# Designing a minibinder for a phage DUF3168 protein

A tyrosine sits on a strand of the target, a DUF3168 domain-containing protein from an uncultured Caudovirales phage, between a helix and an aspartate-bearing loop. An 82-residue, three-helix minibinder is modelled against this surface. Every structure and binding effect here comes from a computer prediction, not a measurement.

Target sequence: MNITQLRDAINTLLTDSPSLLGIYTLPNATTTPAIYVVGRQSVPSEWKVTGLEVTMREFPERLPTAMMGTVRVLQQWEAVMVQYTASGTSLADAMDRMVRRFPDATVRYFPGDDVAYERCRFIIPDMTVRNLYPAV

Starting binder: SNPFKLIINAFRALREMLREVKKGGKDPERYERLKEEAKRLGREVEEAWKRSGLSEEFRRPILEEGKKRFNRIERLYREVKS

This is the structural model for those sequences.
């Protein structure tokens, strides 16, 4: 699995009925689902976000193995969900879908305050690679 | 149902407790109501989590963050009241 396949899986998961995923509004007024794979470029600053935003990136972890000095690369992805509207249940419902779809993920919840939006961070391991090369 | 709704509401109650501390503890009755609400929600989260079938590995870091914030707010409240 790669990050594009994961992005498509999360997009489908969060836009299934009822849809929980927010929208980006571009400068030319077109809209697109508020899910973005961060690579060399971040989300363009001129894009306006409404509702729940998901940003994703590669998050590999290098671990020494017990086997003869080899290094194992554990493929992982980060997905951060940010609730930009004060509407009460979109993040909660998205968290429920995400934990059920990705039972091996690590999750951390960040409550909002006067300056920061409420958000949740998932570290999602690639279980296809981990099942072939389990961490010791 | 969805235990994350209860979790989010519990953290909102904690935020309101902190706001009361920042106001100098001038409304102790409201502070105590918010504290009891936060404790009630914590118990409801535990029960909802059991029914959800979700792994405790998901709940553990959220629970620890909630406990940490509650204890910090309580320490700050005692300082304001002393």
């Amino acid at each position: 699995m790669n990050i594009t396949q994961l992005r498509d899986a999360i997009n489908t998961l969060l836009t299934d009925s009822p849809s929980l995923l927010g929208i980006y509004t571009l400068p030319n007024a077109t809209t697109t689902p508020a899910i973005y794979v961060v690579g060399r470029q971040s989300v363009p600053s001129e894009w306006k976000v409404t509702g729940l935003e998901v940003t994703m990136r590669e998050f590999p972890e290098r671990l020494p193995t017990a086997m003869m000095g080899t290094v194992r690369v554990l493929q992982q992805w980060e997905a951060v969900m940010v609730q930009y509207t004060a509407s009460g249940t979109s993040l909660a419902d998205a968290m429920d879908r995400m934990v059920r779809r990705f039972p091996d993920a690590t999750v951390r919840y960040f409550p909002g305050d006067d300056v920061a939006y409420e958000r949740c961070r998932f570290i999602i391991p690639d279980m296809t690679v981990r099942n072939l090369y389990p961490a010791v | 149902s969805n235990p994350f709704k209860l979790i989010i509401n519990a953290f909102r109650a904690l935020r309101e407790m902190l706001r009361e501390v920042k106001k100098g503890g001038k409304d102790p009755e409201r502070y105590e109501r918010l504290k009891e609400e936060a404790k009630r929600l914590g118990r409801e989260v535990e029960e909802a989590w059991k029914r959800s079938g979700l792994s405790e590995e998901f709940r553990r870091p959220i629970l620890e963050e909630g406990k940490k914030r509650f204890n910090r707010i309580e320490r700050l409240y005692r300082e304001v009241k002393s």

Residues numbered above 82 are the target's; the others, including all replacements, are the binder's. Initially, binder F4 lies against the target helix (A92 to V99), I8 and F11 meet the tyrosine, Y109, and R15, R19 and R69 reach the loop from P111 to D114. Each mutant is made from the current lead and succeeds it only if predicted to bind better.

## The target helix and neighbouring strand

Q: What does I8→W + F58→V, in binder helices 1 and 3, do?

A: Predicted affinity is about unchanged. W8 leaves A92 and Y109 to pack against G88 and hydrogen-bond to its backbone. The smaller V58 keeps V107 but loses V99, P103 and A105. New contacts, including I7 with Y109, may offset the losses.

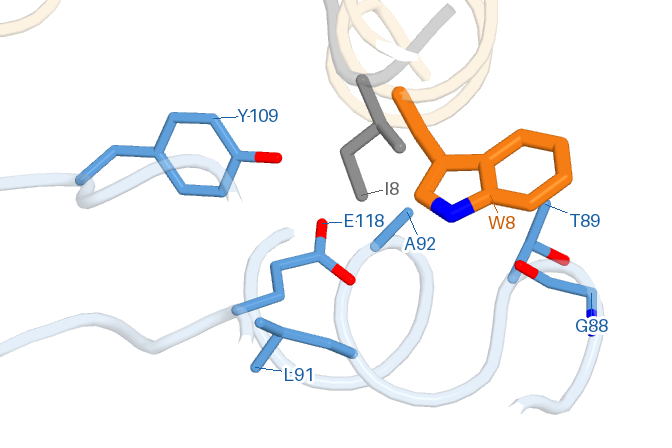
I8→W near G88, A92 and Y109, with the old side chain gray, the new one orange and target residues blue. These views use one predicted model apiece and draw its polar contacts as dashes; the text follows the consensus of the predictions, so the two can differ.

Q: How does F4→I, in helix 1, fare?

A: It is expected to reduce affinity greatly. Isoleucine touches A92, M95, D96 and V99 just as phenylalanine does, but a branched side chain probably covers them less well than a flat ring. N2 also loses its hydrogen bonds to A92 and D93, and R19 its salt bridge to D114.

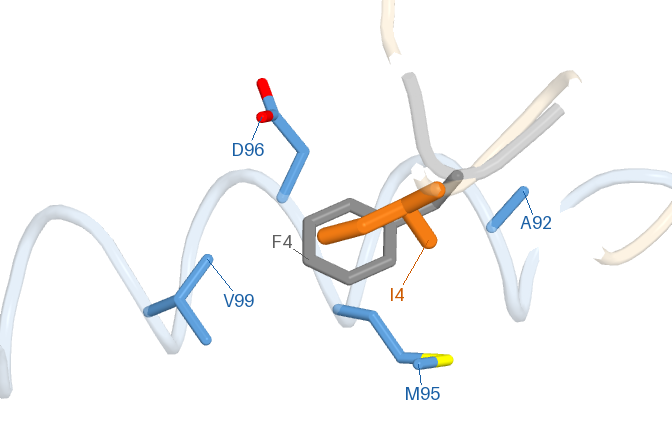
F4→I beside A92, M95, D96 and V99.

Q: What about the neighbouring K5→R?

A: No real change in affinity is predicted. Arginine keeps lysine's packing on A92 and adds a salt bridge to D93, perhaps too exposed to water to contribute much.

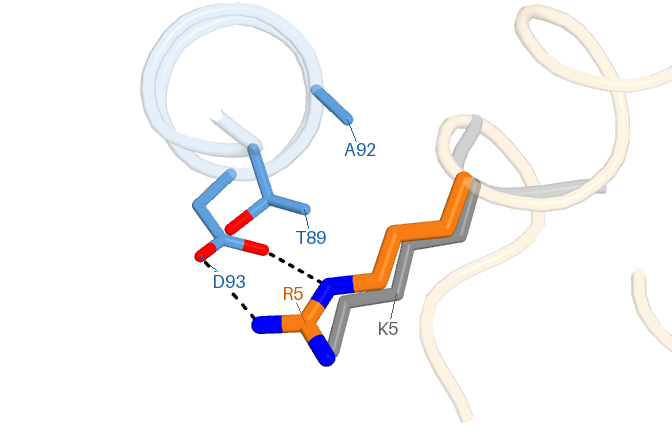
K5→R beside A92 and D93.

Q: What follows from R51→E in helix 2?

A: The mutant is predicted to bind about as well. Neither side chain holds a steady target contact, which probably explains why reversing the charge is tolerated.

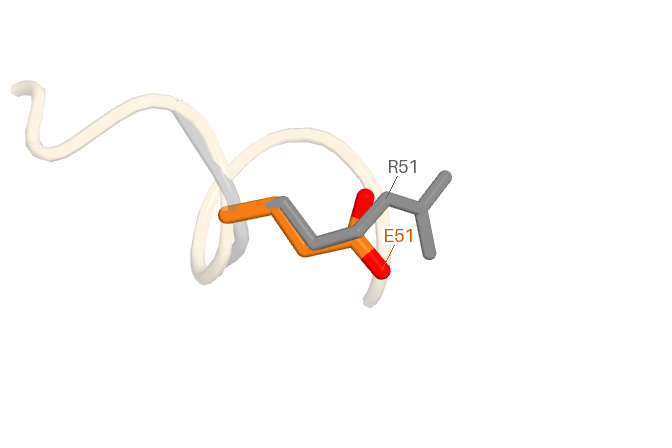
R51→E, with no target residue close enough to draw.

Q: How does P3→L + K5→D + L54→I + L63→E, spanning helix 1, a loop and helix 3, compare?

A: It is predicted to bind worse. D5 still touches A92 but brings a negative charge close to D93, and loop residue 54 loses V99 and R100. L3 gives up proline's faint contact with D96, while position 63 stays off the interface. Repulsion and lost packing are both plausible causes.

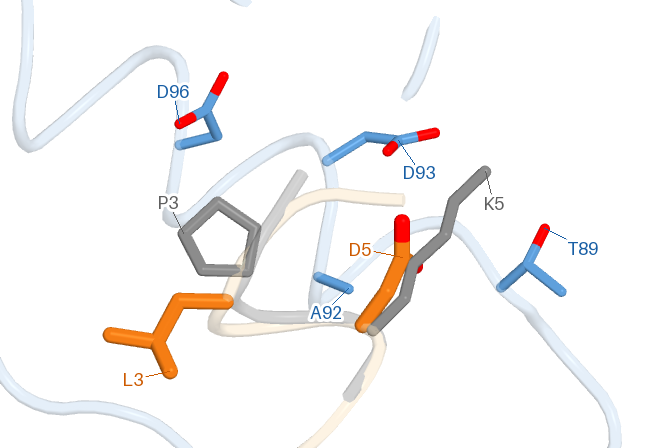
K5→D and P3→L near A92, D93 and D96.

Q: What results from K5→R + I8→V + A13→V + L18→R, all in helix 1?

A: The combination is expected to enhance affinity and becomes the current lead. R5 pairs with D93, the smaller V8 retains A92 and Y109, and positions 13 and 18 have no steady target contacts. Elsewhere, I7 reaches Y109, R12 meets S87 and K22 pairs with D114. Since K5→R alone is neutral, the gain presumably involves the other replacements.

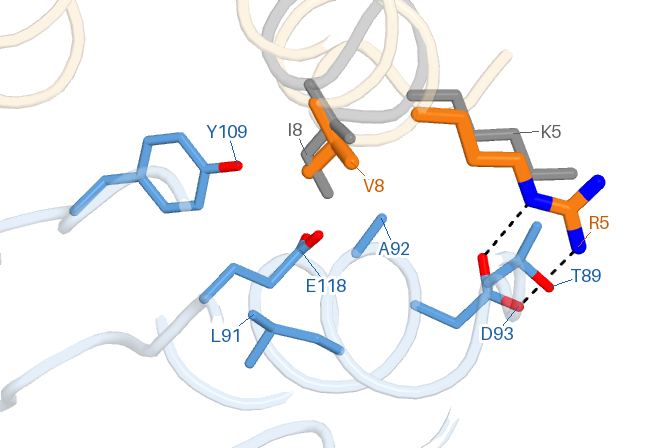
I8→V and K5→R near A92, D93 and Y109.

## The strand and its flanking loops

Q: What does I62→V do in helix 3?

A: Expected affinity stays level, so the current lead keeps isoleucine. Valine packs against Y109, which isoleucine only grazes. F58 gains M95 and Y109, and R69 a hydrogen bond to G112, but R12, S52 and L54 lose contacts, possibly cancelling the benefit.

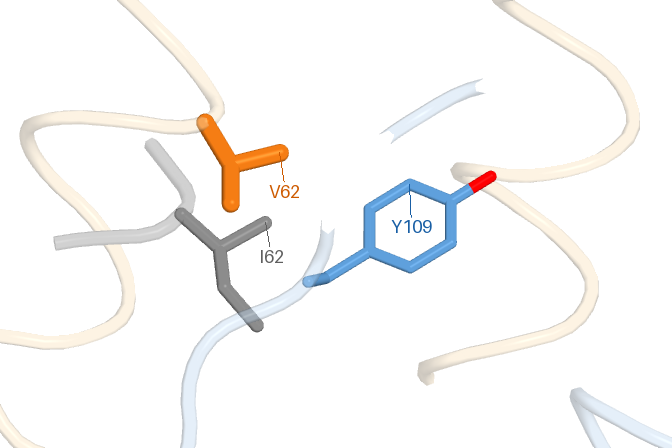
I62→V beside Y109.

Q: How does R12→K + R19→T + F58→Y + R69→K, in helices 1 and 3, fare?

A: Much worse binding is predicted. K12 loses arginine's contacts with S87, G88 and E118, T19 cannot form the salt bridge to D114, and K69 only brushes P111. Y58 keeps its packing and adds hydrogen bonds to the backbone of F102, P103 and A105. These may not compensate for the missing arginines, though no replacement is isolated.

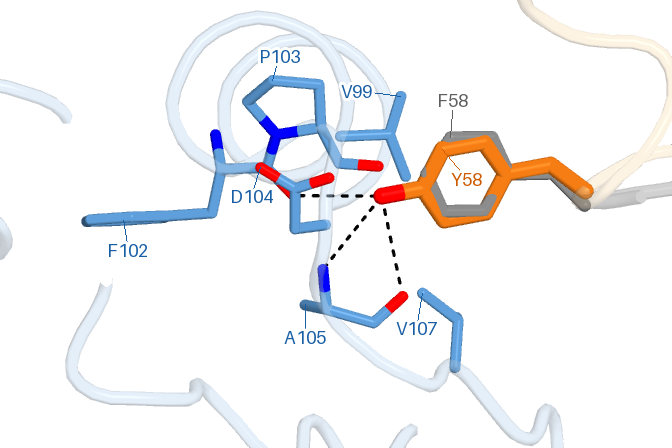
F58→Y near V99, F102, P103, A105 and V107.

## Helix 1 and the packing beside it

Q: What comes of N2→S + W49→L, in the N-terminal loop and helix 2?

A: This mutant is predicted to bind better and becomes the current lead. Serine drops asparagine's hydrogen bonds to A92 and D93 and only skims D96, while position 49 has no steady target contact either way. Elsewhere, F58 trades V99 for M95, and R69 hydrogen-bonds to the G112 backbone. The replaced residues' own contacts do not explain the gain.

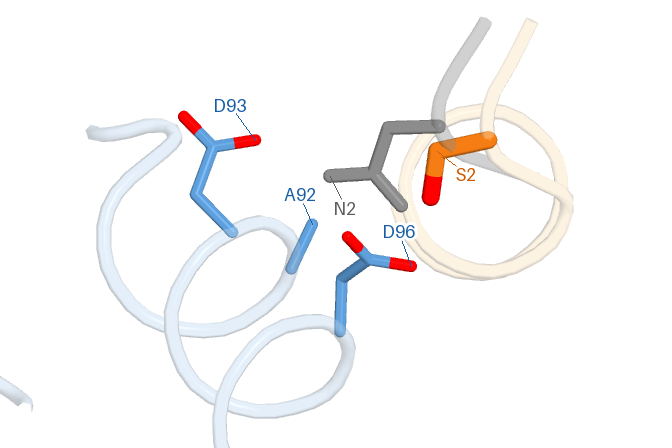
N2→S near A92, D93 and D96.

Q: What happens with S2→D + F4→A, at the start of the binder?

A: A large reduction in affinity is expected, and the model cannot place the binder reliably. Alanine removes the ring covering the target helix, and aspartate adds negative charge where serine sits near D96. Either could contribute, but the new contacts are unknown.

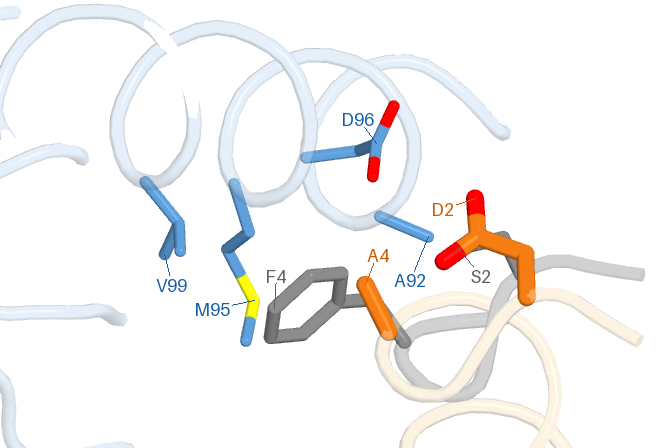
F4→A and S2→D near A92, M95, D96 and V99.

Q: And F4→L alone?

A: It is predicted to bind far worse. Leucine keeps M95 and D96 but loses A92 and V99. Together with the isoleucine result, this suggests that hydrophobicity is insufficient without phenylalanine's breadth and shape.

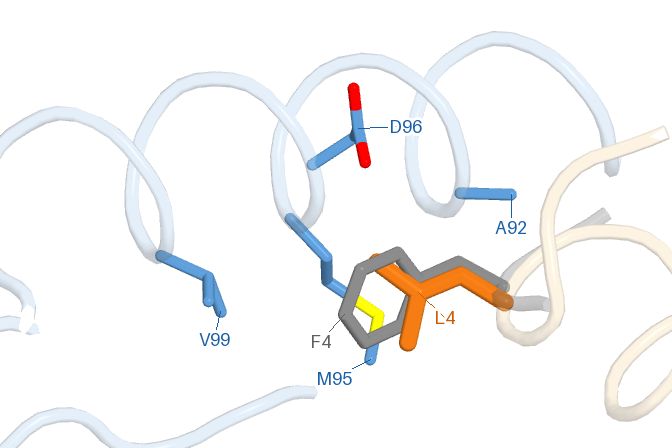
F4→L beside A92, M95, D96 and V99.

Q: What does I62→V in helix 3 do in the present background?

A: It is now expected to enhance affinity and joins the current lead. Both side chains pack against Y109, so the contacts offer no clear explanation. Valine may fit more comfortably after N2→S + W49→L, a reminder that a replacement's effect can depend on its background.

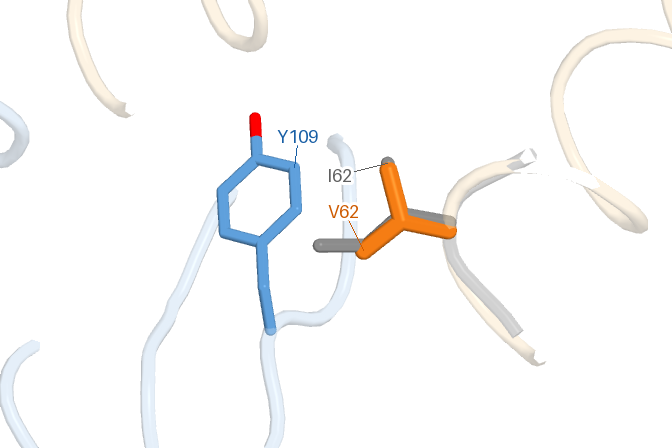
I62→V next to Y109.

## The aspartate loop and the wider interface

Q: What is the effect of K22→H in helix 1?

A: Predicted affinity hardly moves. Histidine, shorter and mostly uncharged, reduces lysine's salt bridge with D114 to a glancing contact. That pairing apparently contributes little.

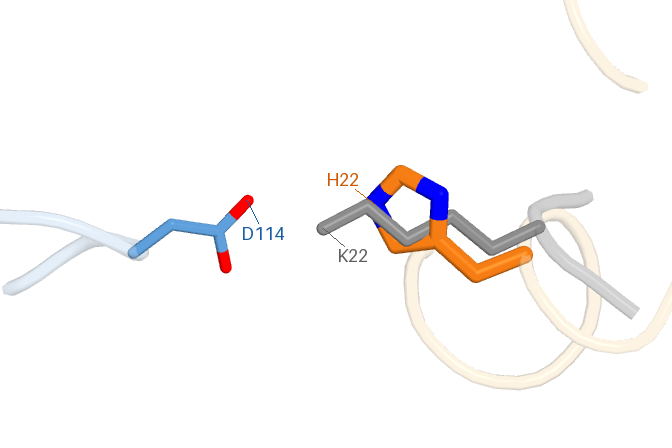
K22→H near D114.

Q: How does K22→I + F58→L + P61→Q + E65→Q, in helices 1 and 3, compare?

A: The set is expected to reduce affinity. L58 retains V107 but loses M95 and Y109. I22 gives up the D114 salt bridge, which R18 takes over. Both glutamines hydrogen-bond to the Y109 backbone, with Q61 still against R108 and Q65 closer to P111. Lost aromatic packing may outweigh these additions, although the replacements cannot be separated.

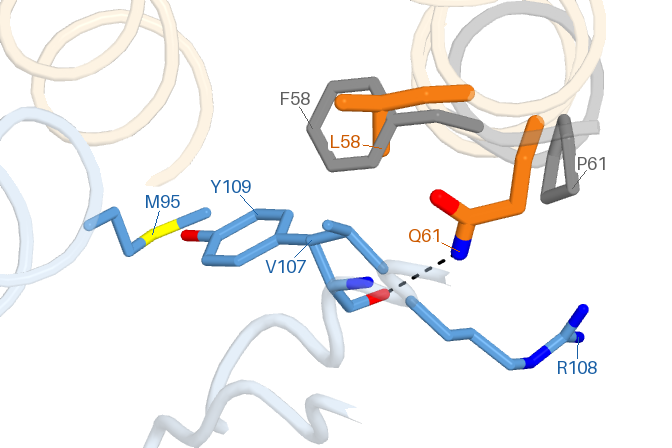
F58→L and P61→Q near M95, V107, R108 and Y109.

Q: What about K39→E in helix 2?

A: Binding is predicted to stay much the same. Like position 51, this site has no steady target contact with either charge. R12 gains packing on S87 without evident benefit.

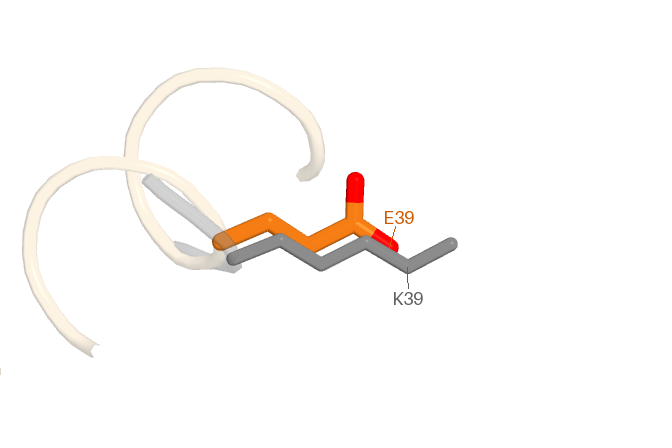
K39→E, with no target residue near enough to show.

Q: What results from F4→Y + R12→E + K22→Q + L54→Y, in helix 1 and the loop before helix 3?

A: The mutant is predicted to bind much worse. Y4 keeps phenylalanine's partners, but its hydroxyl may suit the largely nonpolar patch poorly. E12 loses a faint contact with S87, Y54 leaves V99, and R18 replaces residue 22 as the partner of D114. F58 also loses Y109, so tyrosine at position 4 cannot be singled out.

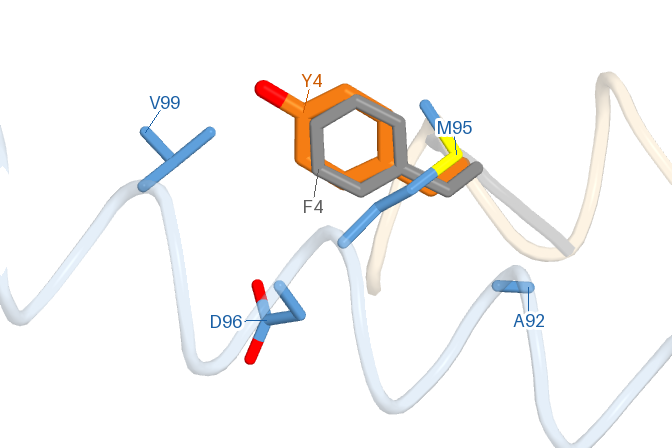
F4→Y beside A92, M95, D96 and V99.

Q: How does F4→M + F11→I, both in helix 1, fare?

A: Expected affinity falls sharply. M4 touches the same residues as phenylalanine, while I11 keeps Y109 but loses P111. The binder shifts, bringing R15 to P111 and G112 but separating I7 from Y109 and F58 from M95. The two rings may help set its position.

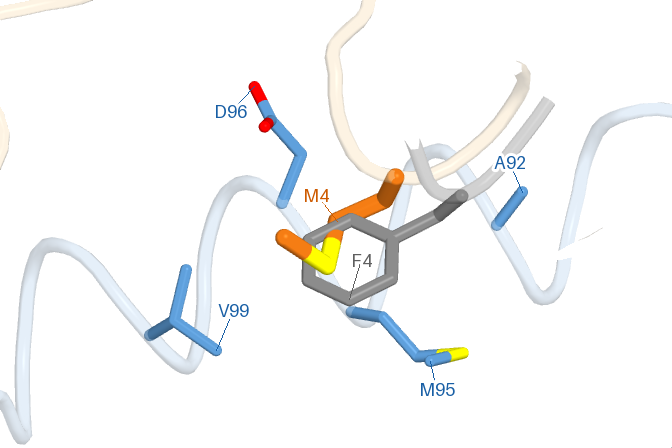
F4→M beside A92, M95, D96 and V99.

Q: What does R69→E do in helix 3?

A: It is expected to reduce affinity substantially. Arginine packs on P111 and hydrogen-bonds to the G112 backbone, whereas glutamate holds no steady contact, and V62 also loses Y109. Glutamate is shorter, cannot donate that bond and may be repelled by the loop's aspartates. Lysine's weak contact in the earlier combination suggests that charge alone does not reproduce arginine's fit.

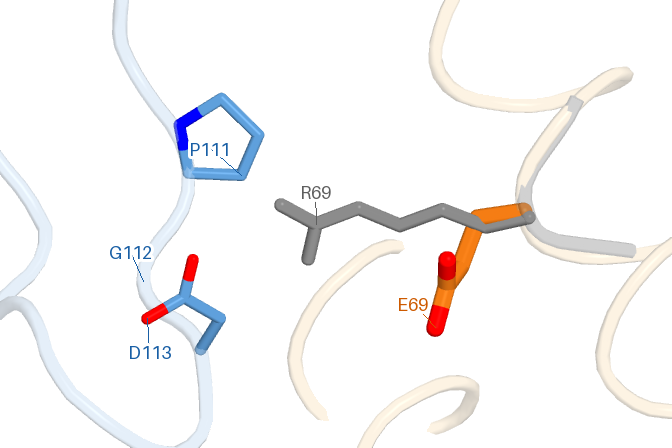
R69→E near P111, G112 and D113.

Q: What follows from K22→V in helix 1?

A: Affinity is predicted to remain similar. Valine loses the salt bridge to D114, and R18 forms one instead. Histidine is tolerated without that handover, so lysine itself seems dispensable.

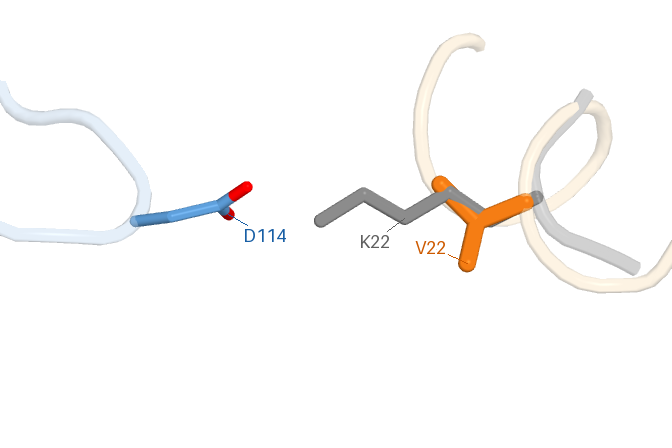
K22→V near D114.

## What the target wants

The best design carries N2→S + K5→R + I8→V + A13→V + L18→R + W49→L + I62→V. It is predicted to bind far better than the start, with a confidently modelled interface.

Final binder: SSPFRLIVNAFRVLREMRREVKKGGKDPERYERLKEEAKRLGREVEEALKRSGLSEEFRRPVLEEGKKRFNRIERLYREVKS

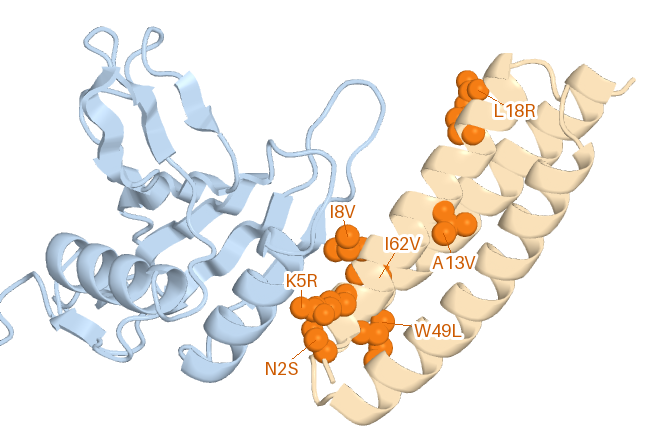
The final complex, with the target pale blue, the binder pale orange and side chains that differ from the start as orange spheres.

The predictions most clearly favor phenylalanine at binder position 4, across the target's A92, M95, D96 and V99, and arginine at 69, against P111 and G112. Around Y109 they favor a hydrophobic cluster of I7, the compact V8 and V62, and the rings of F11 and F58, with L54 on V99 and P61 on R108 nearby. Evidence for those rings comes only from combined replacements.

Salt bridges appear secondary: R5 suits D93 but adds little alone, and position 22 tolerates losing its charge. Positions 39 and 51, off the interface, accept charge reversal. The predictions argue against aliphatic substitutes for F4, glutamate at 69 and, less certainly, acidic residues near D93 and D96 or giving up aromatic packing for extra hydrogen bonds.